The target is a bacterial TfoX/Sxy family protein.

Target sequence: MPYNEALAEKVRRALAGTEGLTEKKMFGGVAFLVDGAMCVGVDKDDLIVRCAKEETDALLAQEGVREFDLYGGRPMKGWLLLGPEATGTAAGFTAWIDFARGQALRPQKSAGRRPKTP

Starting nanobody, numbered sequentially rather than by an antibody scheme: QVQLVESGGGLVQAGGSLRLSCAASESISNFYAMGWFRQAPGPEREFVATIYISDGETYYRNSVKGRFTISRDNAKNTVYLQMNNMKPEDTAVYYCAALRLSANGVGFFDEYWGQGTQVTVSS

Backbone model:
């Protein structure tokens, strides 16, 4: 399924200047990554973002936030699908882009930046 | 490198059956999911069927439910698509796909595709 190219361009502009930003093709859509970490995906008219697995159910209660599934299968905890009700206003779009950038910019804690000296 | 090799395509009469195979170059237990997509003349590749490798749960495009069955054989590193009661609209190039979760959980999926196998259903 083709993705909304205007929406993808809007995301691209909103993320412009983010260090380490790359784009990757995905199943008829596009993903924007920051240093290899998923930031925002665009599939049709929806955005795909990550969240903490334990926050998934609470975030799903927000308007326009739906379960993300791959291939129309089972929902995936830690991933959200954001429809036009969530992202169709400037305020909503900006808020979700900021949320997604924050998720992608956090370093993976298990990788540690300071090695432990015995 | 992960390689996926499809086989089993060909010509079949309407109402007939074919079985597609997708052999992976490594253990399929390393994947999160495997599935089948197809591309008829036109711009879009469409979802057909998915199997989640860890528990064997399956999902299907509505137009193929009850006619197609996806399955796996972990020992042979192979996923199958049994296609029964085939219709002319099933004519397409069928692609096997496999998805692996990124190693550290912060990236997207790594996806691997086969080269495709032609399936033609004559009336």
């Amino acid at each position: 399924m083709p993705y909304n190219e205007a929406l993808a361009e809007k995301v691209r502009r909103a993320l412009a200047g983010t260090e380490g930003l790359t784009e990757k093709k995905m199943f008829g859509g596009v993903a924007f990554l920051v240093d290899g970490a998923m930031c925002v995906g665009v599939d049709k008219d929806d955005l795909i973002v990550r969240c903490a697995k334990e926050e998934t159910d609470a975030l799903l209660a927000q308007e326009g936030v739906r379960e993300f599934d791959l291939y129309g299968g089972r929902p995936m905890k830690g991933w959200l699908l954001l429809g036009p009700e969530a992202t169709g206003t400037a305020a909503g779009f900006t808020a979700w882009i900021d949320f997604a950038r924050g998720q992608a910019l956090r370093p993976q804690k298990s990788a540690g930046r300071r090695p432990k000296t015995p | 490198q992960v390689q996926l090799v499809e086989s089993g395509g060909g010509l079949v009469q309407a109402g007939g059956s074919l079985r597609l195979s997708c052999a992976a170059s490594e253990s399929i237990s390393n994947f999160y999911a495997m599935g089948w997509f197809r591309q008829a003349p036109g711009p879009e590749r469409e979802f057909v069927a998915t199997i989640y490798i860890s528990d064997g749960e399956t999902y299907y495009r509505n137009s193929v439910k009850g006619r197609f069955t996806i399955s796996r054989d972990n020992a042979k590193n192979t996923v199958y698509l049994q296609m029964n009661n085939m219709k002319p609209e099933d004519t397409a190039v069928y692609y096997c796909a496999a998805l692996r979760l990124s190693a550290n959980g912060v990236g997207f999926f790594d996806e691997y595709w086969g080269q495709g196998t032609q399936v033609t259903v004559s009336s």

Every structure and outcome here comes from a computer prediction, not from a laboratory measurement.

## Trial 1: position 59

What does Y59→S do, given that this tyrosine in the binder's CDR2 rests against target G73 and R74? The modelled interaction gets weaker, and the starting design stays. The variant has no reliable predicted binding position. Serine is probably too short to cover the target loop as the ring does.

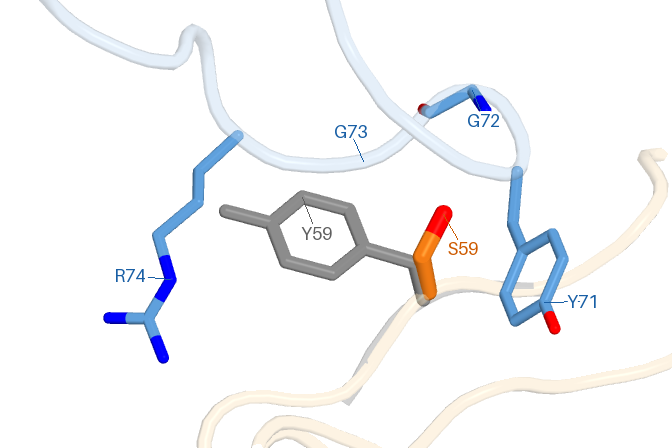
Y59→S is overlaid on the earlier design's pose near target Y71 to R74, with the old side chain gray, the new one orange and target residues blue. Throughout, dashed lines are the polar contacts of just the one model drawn; some don't hold up in repeat predictions, and the text doesn't count them.

## Trial 2: positions 101 and 106

How do L101→R and V106→R fare together in CDR3? Binder L101 has no consistent contact, while V106 lies against target A37 and forms a backbone-to-backbone hydrogen bond with M38.

The pair is expected to enhance affinity and becomes the best design so far. Binder R106 keeps the valine's contacts, reaches target Q108, and hydrogen-bonds to the backbone of target Q103, A104 and R106. Binder N104 gains a bond to the target G36 backbone, though binder T50 leaves target Y71. R101 finds no regular partner, so the reach of R106 is the likelier explanation, although neither mutation is tested alone.

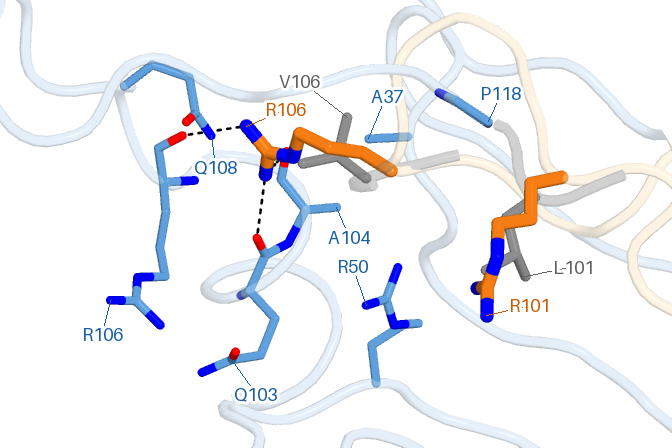
V106→R and L101→R are shown with target A37, R50, Q103, A104, R106 and Q108.

## Trial 3: position 33

What comes of A33→V, at a CDR1 position with no lasting target contact? The modelled interaction is essentially unchanged, and the mutation is not kept. Binder Y32 now leans on target L70, but the valine itself still has no consistent partner, so its extra bulk seems to add little here.

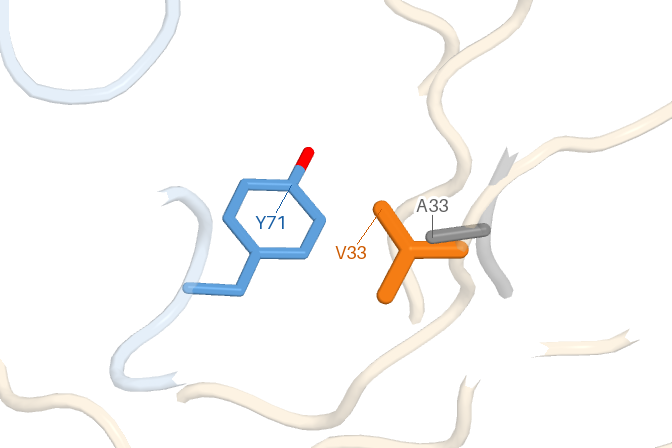
A33→V is shown with target Y71.

## Trial 4: position 107

What happens with G107→T, where the CDR3 glycine only grazes target L33, G36, A37, M38, R50 and W79? The modelled interaction gets much weaker, so the glycine stays. No dependable placement of the binder emerges. With so many target residues close by, there may be no room for a side chain, or the loop may need a backbone shape that glycine adopts most easily.

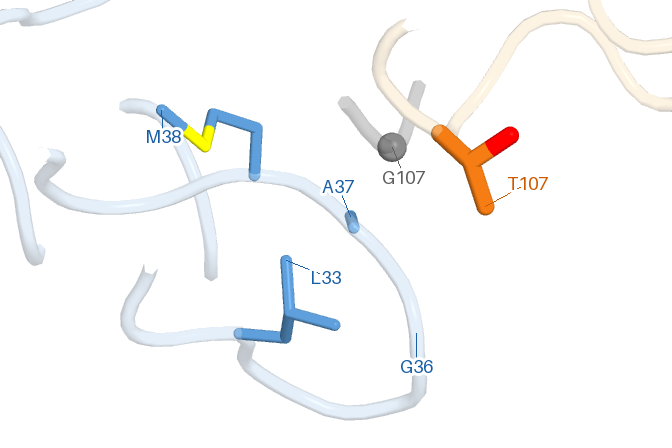
G107→T is shown with target L33, G36, A37 and M38.

## Trial 5: positions 106 and 109

What is the effect of R106→L with F109→W in CDR3? Binder R106 contacts target A37 and Q108 and bonds to the backbone of target M38, Q103, A104 and R106. Binder F109 sits against target L70 and M76.

Together they are expected to reduce affinity, and both are dropped. Leucine retains A37 and M38 and touches target K109, but cannot make the arginine's side-chain hydrogen bonds. Tryptophan meets the same partners as phenylalanine. Elsewhere, binder T50 gains a bond to the target Y71 backbone and binder E44 loses target P2. The missing arginine bonds are a plausible cause, though the larger ring could also contribute.

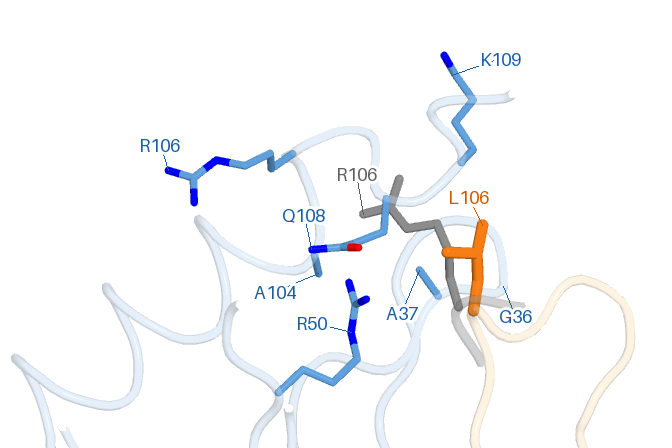
R106→L is shown with target A37, R50, A104, R106, Q108 and K109.

## Trial 6: position 99

How does the binder respond to L99→A, which trims a CDR3 leucine lying against target F27 and L70? The modelled interaction gets stronger, making this the best design so far. Alanine contacts target Y71 instead. Binder T50 now both touches Y71 and bonds to its backbone, and binder Y32 meets target L70. The smaller side chain probably lets this target loop settle closer to the binder.

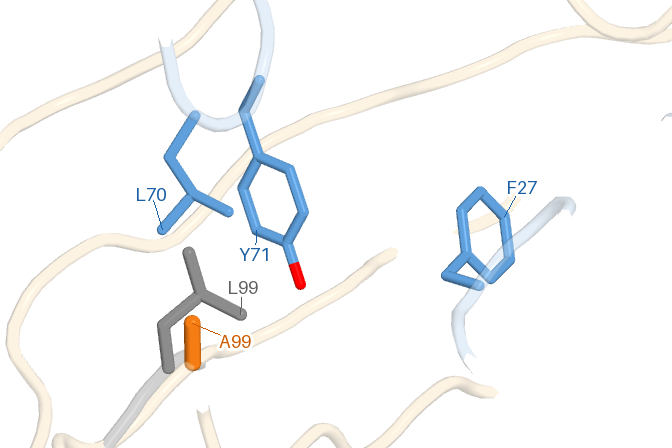
L99→A is shown with target F27, L70 and Y71.

## Trial 7: positions 52 and 105

What follows from Y52→H and G105→N? Binder Y52, in CDR2, lies against target G73 and R74 and hydrogen-bonds to the R74 backbone, while G105, in CDR3, just brushes target R50.

A large reduction in affinity is expected, and neither mutation is kept. The prediction no longer places the binder with confidence. Histidine may be too short to stand in for tyrosine, or asparagine may disturb the CDR3 loop; this trial cannot separate the two.

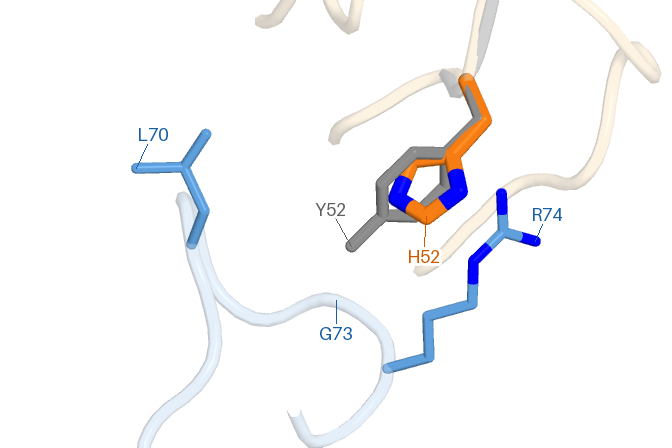
Y52→H is overlaid on the earlier design's pose beside target L70, G73 and R74.

## Trial 8: positions 52 and 108

How does Y52→N do alongside F108→M? Binder Y52 contacts target G73 and R74, including a backbone hydrogen bond, and F108, in CDR3, nestles among target M26, M38, F68 and W79.

The modelled interaction gets far weaker, and the pair is set aside. The binding arrangement becomes uncertain, leaving no new contacts to read. Each mutation removes an aromatic ring from the interface, so either or both could be responsible.

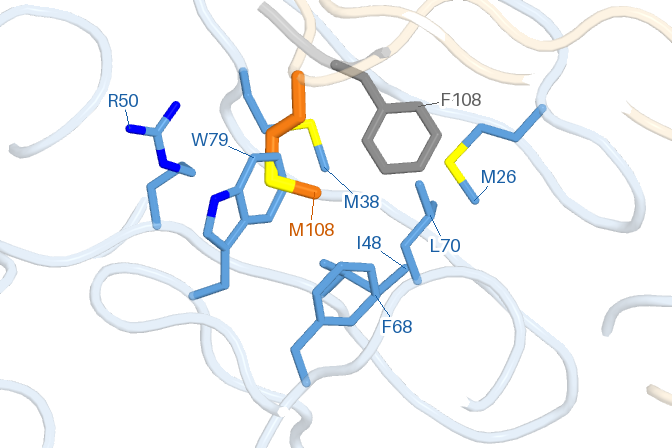
F108→M is overlaid on the earlier design's pose among target M26, M38, F68, L70 and W79.

## Trial 9: position 107

What does G107→F do in CDR3, where the glycine skims target G36, A37, M38, R50 and W79? It is expected to reduce affinity sharply and is not carried forward. As with threonine, no trustworthy pose is found. A small polar residue and a large hydrophobic one now give the same result, which suggests that the position needs glycine's compactness or flexibility.

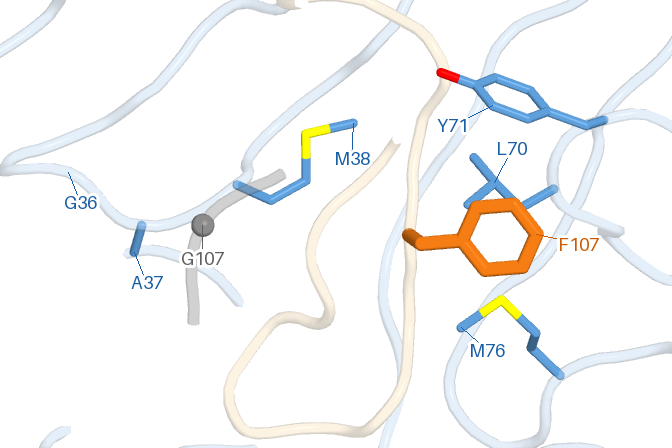
G107→F is overlaid on the earlier design's pose near target G36, A37, M38, L70, Y71 and M76.

## Trial 10: positions 57 and 108

What happens when E57→P joins F108→L? Binder E57, in CDR2, forms a salt bridge with target R74, and F108 fills the hydrophobic pocket of target M26, M38, F68 and W79.

The result is a much weaker modelled interaction, and both are discarded. Proline, which has no charge, hardly reaches R74, while leucine contacts only target L33 and M38. Binder Y95 and E111 lose target F27 and M26 respectively, and binder N104 loses its bond to G36. The broken salt bridge and the underfilled pocket probably both matter.

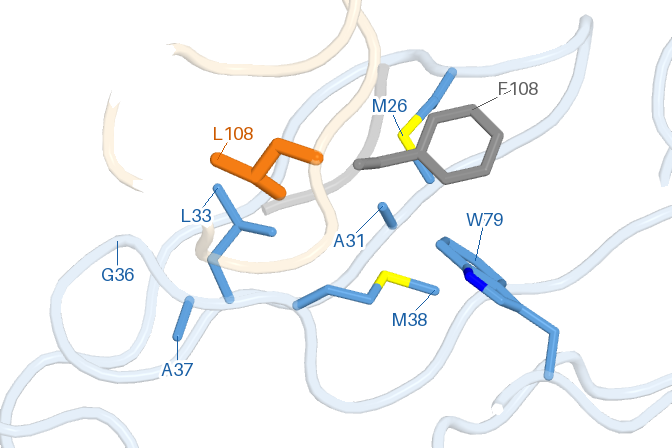
F108→L is shown with target M26, A31, L33, M38 and W79.

## Trial 11: position 109

How does F109→L fare, replacing a CDR3 ring that rests on target L70, M76 and W79? Expected affinity falls steeply, so phenylalanine stays. Leucine holds only L70, and binder Y95 and N104 again lose target F27 and G36. Being hydrophobic is apparently not enough here: the patch seems to need a broad side chain to span it.

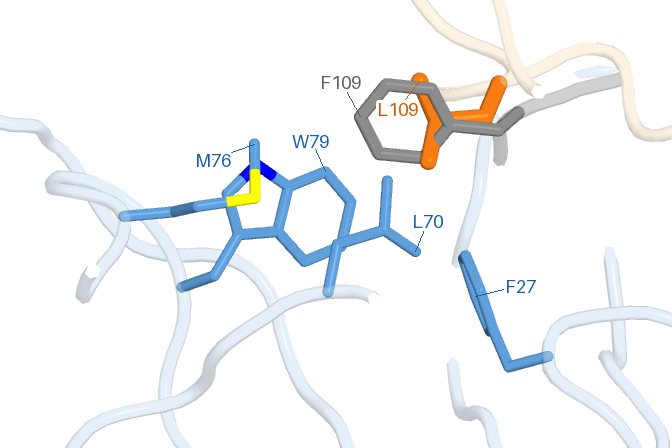
F109→L is shown with target F27, L70, M76 and W79.

## Trial 12: position 55

What is the effect of D55→W on a CDR2 aspartate that is salt-bridged to target R74? The modelled interaction gets much weaker, and the mutation is left behind. Tryptophan makes only glancing contact with R74, and the binder shifts on the target. An aromatic ring can stack on arginine, but here it does not seem to make up for the lost negative charge.

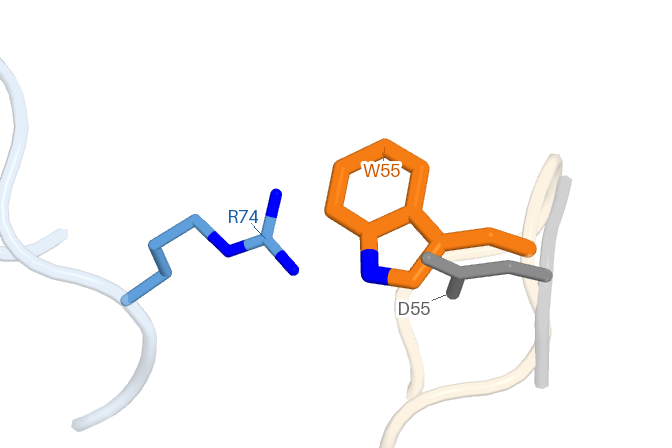
D55→W is shown with target R74.

## Trial 13: positions 57 and 108

What comes of E57→D with F108→W? Binder E57 pairs with the positive charge of target R74, and F108 sits among target M26, M38, F68 and W79.

The combination is expected to enhance affinity and is now the best design so far. Aspartate preserves the salt bridge despite being shorter. Tryptophan keeps the phenylalanine's partners and adds target A31, I48 and L70. Fuller occupation of the pocket is the likely reason, in keeping with the methionine and leucine results, though position 108 never changes alone.

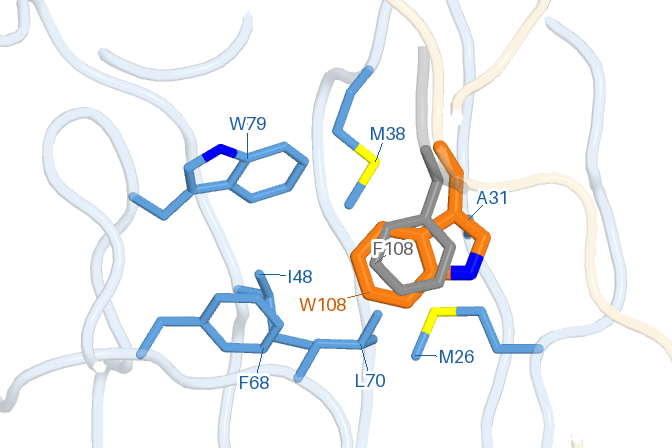
F108→W is shown with target M26, A31, M38, I48, F68, L70 and W79.

## Trial 14: positions 33 and 59

How do A33→V and Y59→F work together? Binder A33, in CDR1, now faintly touches target Y71, and Y59, in CDR2, covers target G73 and R74.

The modelled interaction gets stronger, and this variant takes over as the best design so far. Valine contacts target L70 and Y71, while phenylalanine keeps the tyrosine's partners. Binder A98 gains a backbone hydrogen bond to Y71 and binder F109 picks up target W79, though binder Y95 loses F27. A33→V made no difference in trial 3, so intervening changes such as L99→A may have brought the target within its reach. Y59→F could also contribute.

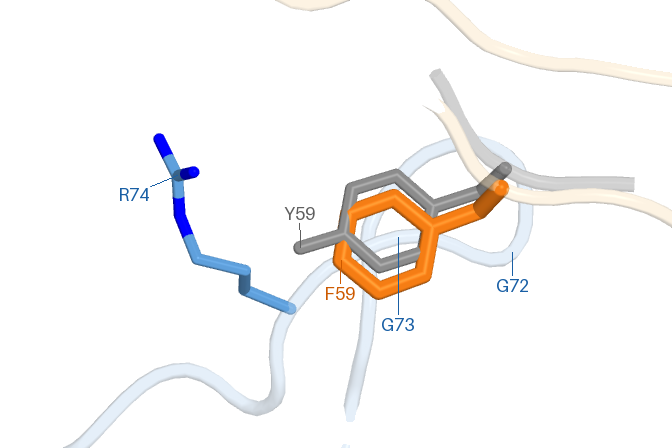
Y59→F is shown with target G72, G73 and R74.

## Trial 15: positions 59 and 104

What follows from F59→Y and N104→G? Binder F59 lies on target G73 and R74, and N104, in CDR3, hydrogen-bonds to the target G36 backbone.

Affinity is expected to be greatly reduced, and neither is retained. Tyrosine keeps the same contacts, but glycine has no stable partner, and binder R106 ends up near the like charge of target R50. Binder V33 loses target L70, T50 loses its bond to Y71, and A97 loses F27, although binder W113 gains Y71. Since earlier leading designs carried Y59, suspicion falls mainly on N104→G, which may loosen CDR3.

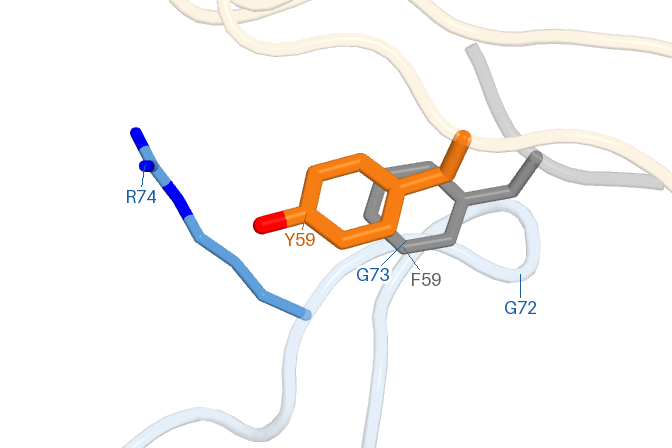
F59→Y is shown with target G72, G73 and R74.

## Trial 16: positions 52 and 101

What do Y52→N and R101→Y do together? Binder Y52 rests on target G73 and R74 and bonds to the R74 backbone, whereas R101, in CDR3, only brushes target M76.

The modelled interaction becomes far weaker, leaving the best design so far in place. The binder cannot be positioned reliably. Every variant lacking Y52 behaves this way, which points to the tyrosine, though each also carries another mutation.

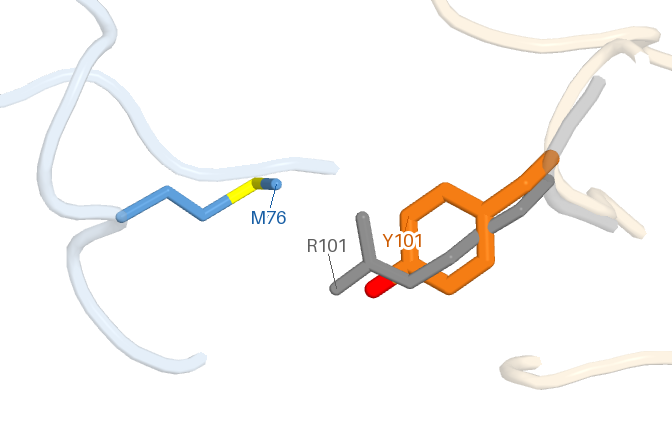
R101→Y is overlaid on the earlier design's pose beside target M76.

## The resulting design

The best design overall comes from trial 14 and carries A33→V, E57→D, Y59→F, L99→A, L101→R, V106→R and F108→W. Its interface is predicted with confidence, and its modelled interaction is far stronger than that of the starting design.

Final sequence: QVQLVESGGGLVQAGGSLRLSCAASESISNFYVMGWFRQAPGPEREFVATIYISDGDTFYRNSVKGRFTISRDNAKNTVYLQMNNMKPEDTAVYYCAAARRSANGRGWFDEYWGQGTQVTVSS

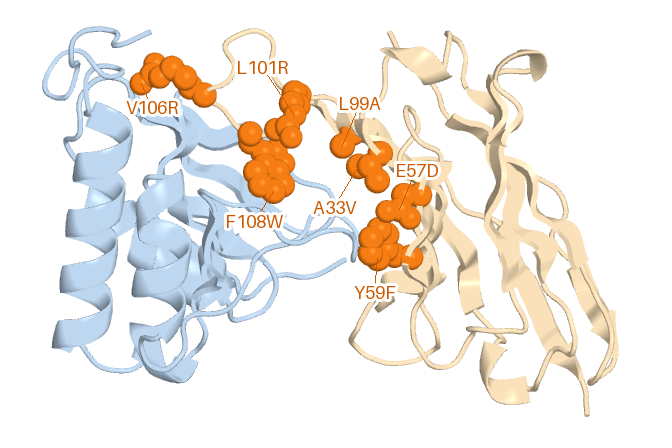
The whole final complex is shown with the target pale blue, the binder pale orange and the side chains that differ from the start as orange spheres.

## What this target wants

The predictions favor large aromatic side chains in CDR3: W108 in the pocket around target M26, M38, F68 and W79, and F109 across target L70, M76 and W79. Next to these they favor glycine at 107, asparagine at 104 for its bond to target G36, and arginine at 106, although that arginine's extra hydrogen bonds do not persist in the final model.

Around target G73 and R74, the favored CDR2 combines acids at 55 and 57 with aromatic rings at 52 and 59. Near target L70 and Y71, compact A99 and V33 are preferred. Other support, untested by mutation, includes binder F37, F47 and T50 on target Y71, binder F37, R45, E111 and W113 on target F27, and the salt bridge from binder D110 to target K24.

The predictions argue against adding a side chain at 107, shrinking the rings at 59 or 109, or replacing the acid at 55 with a bulky neutral residue. On the less direct evidence of paired mutations, they also discourage giving up Y52, N104, the acid at 57 or the aromatic ring at 108.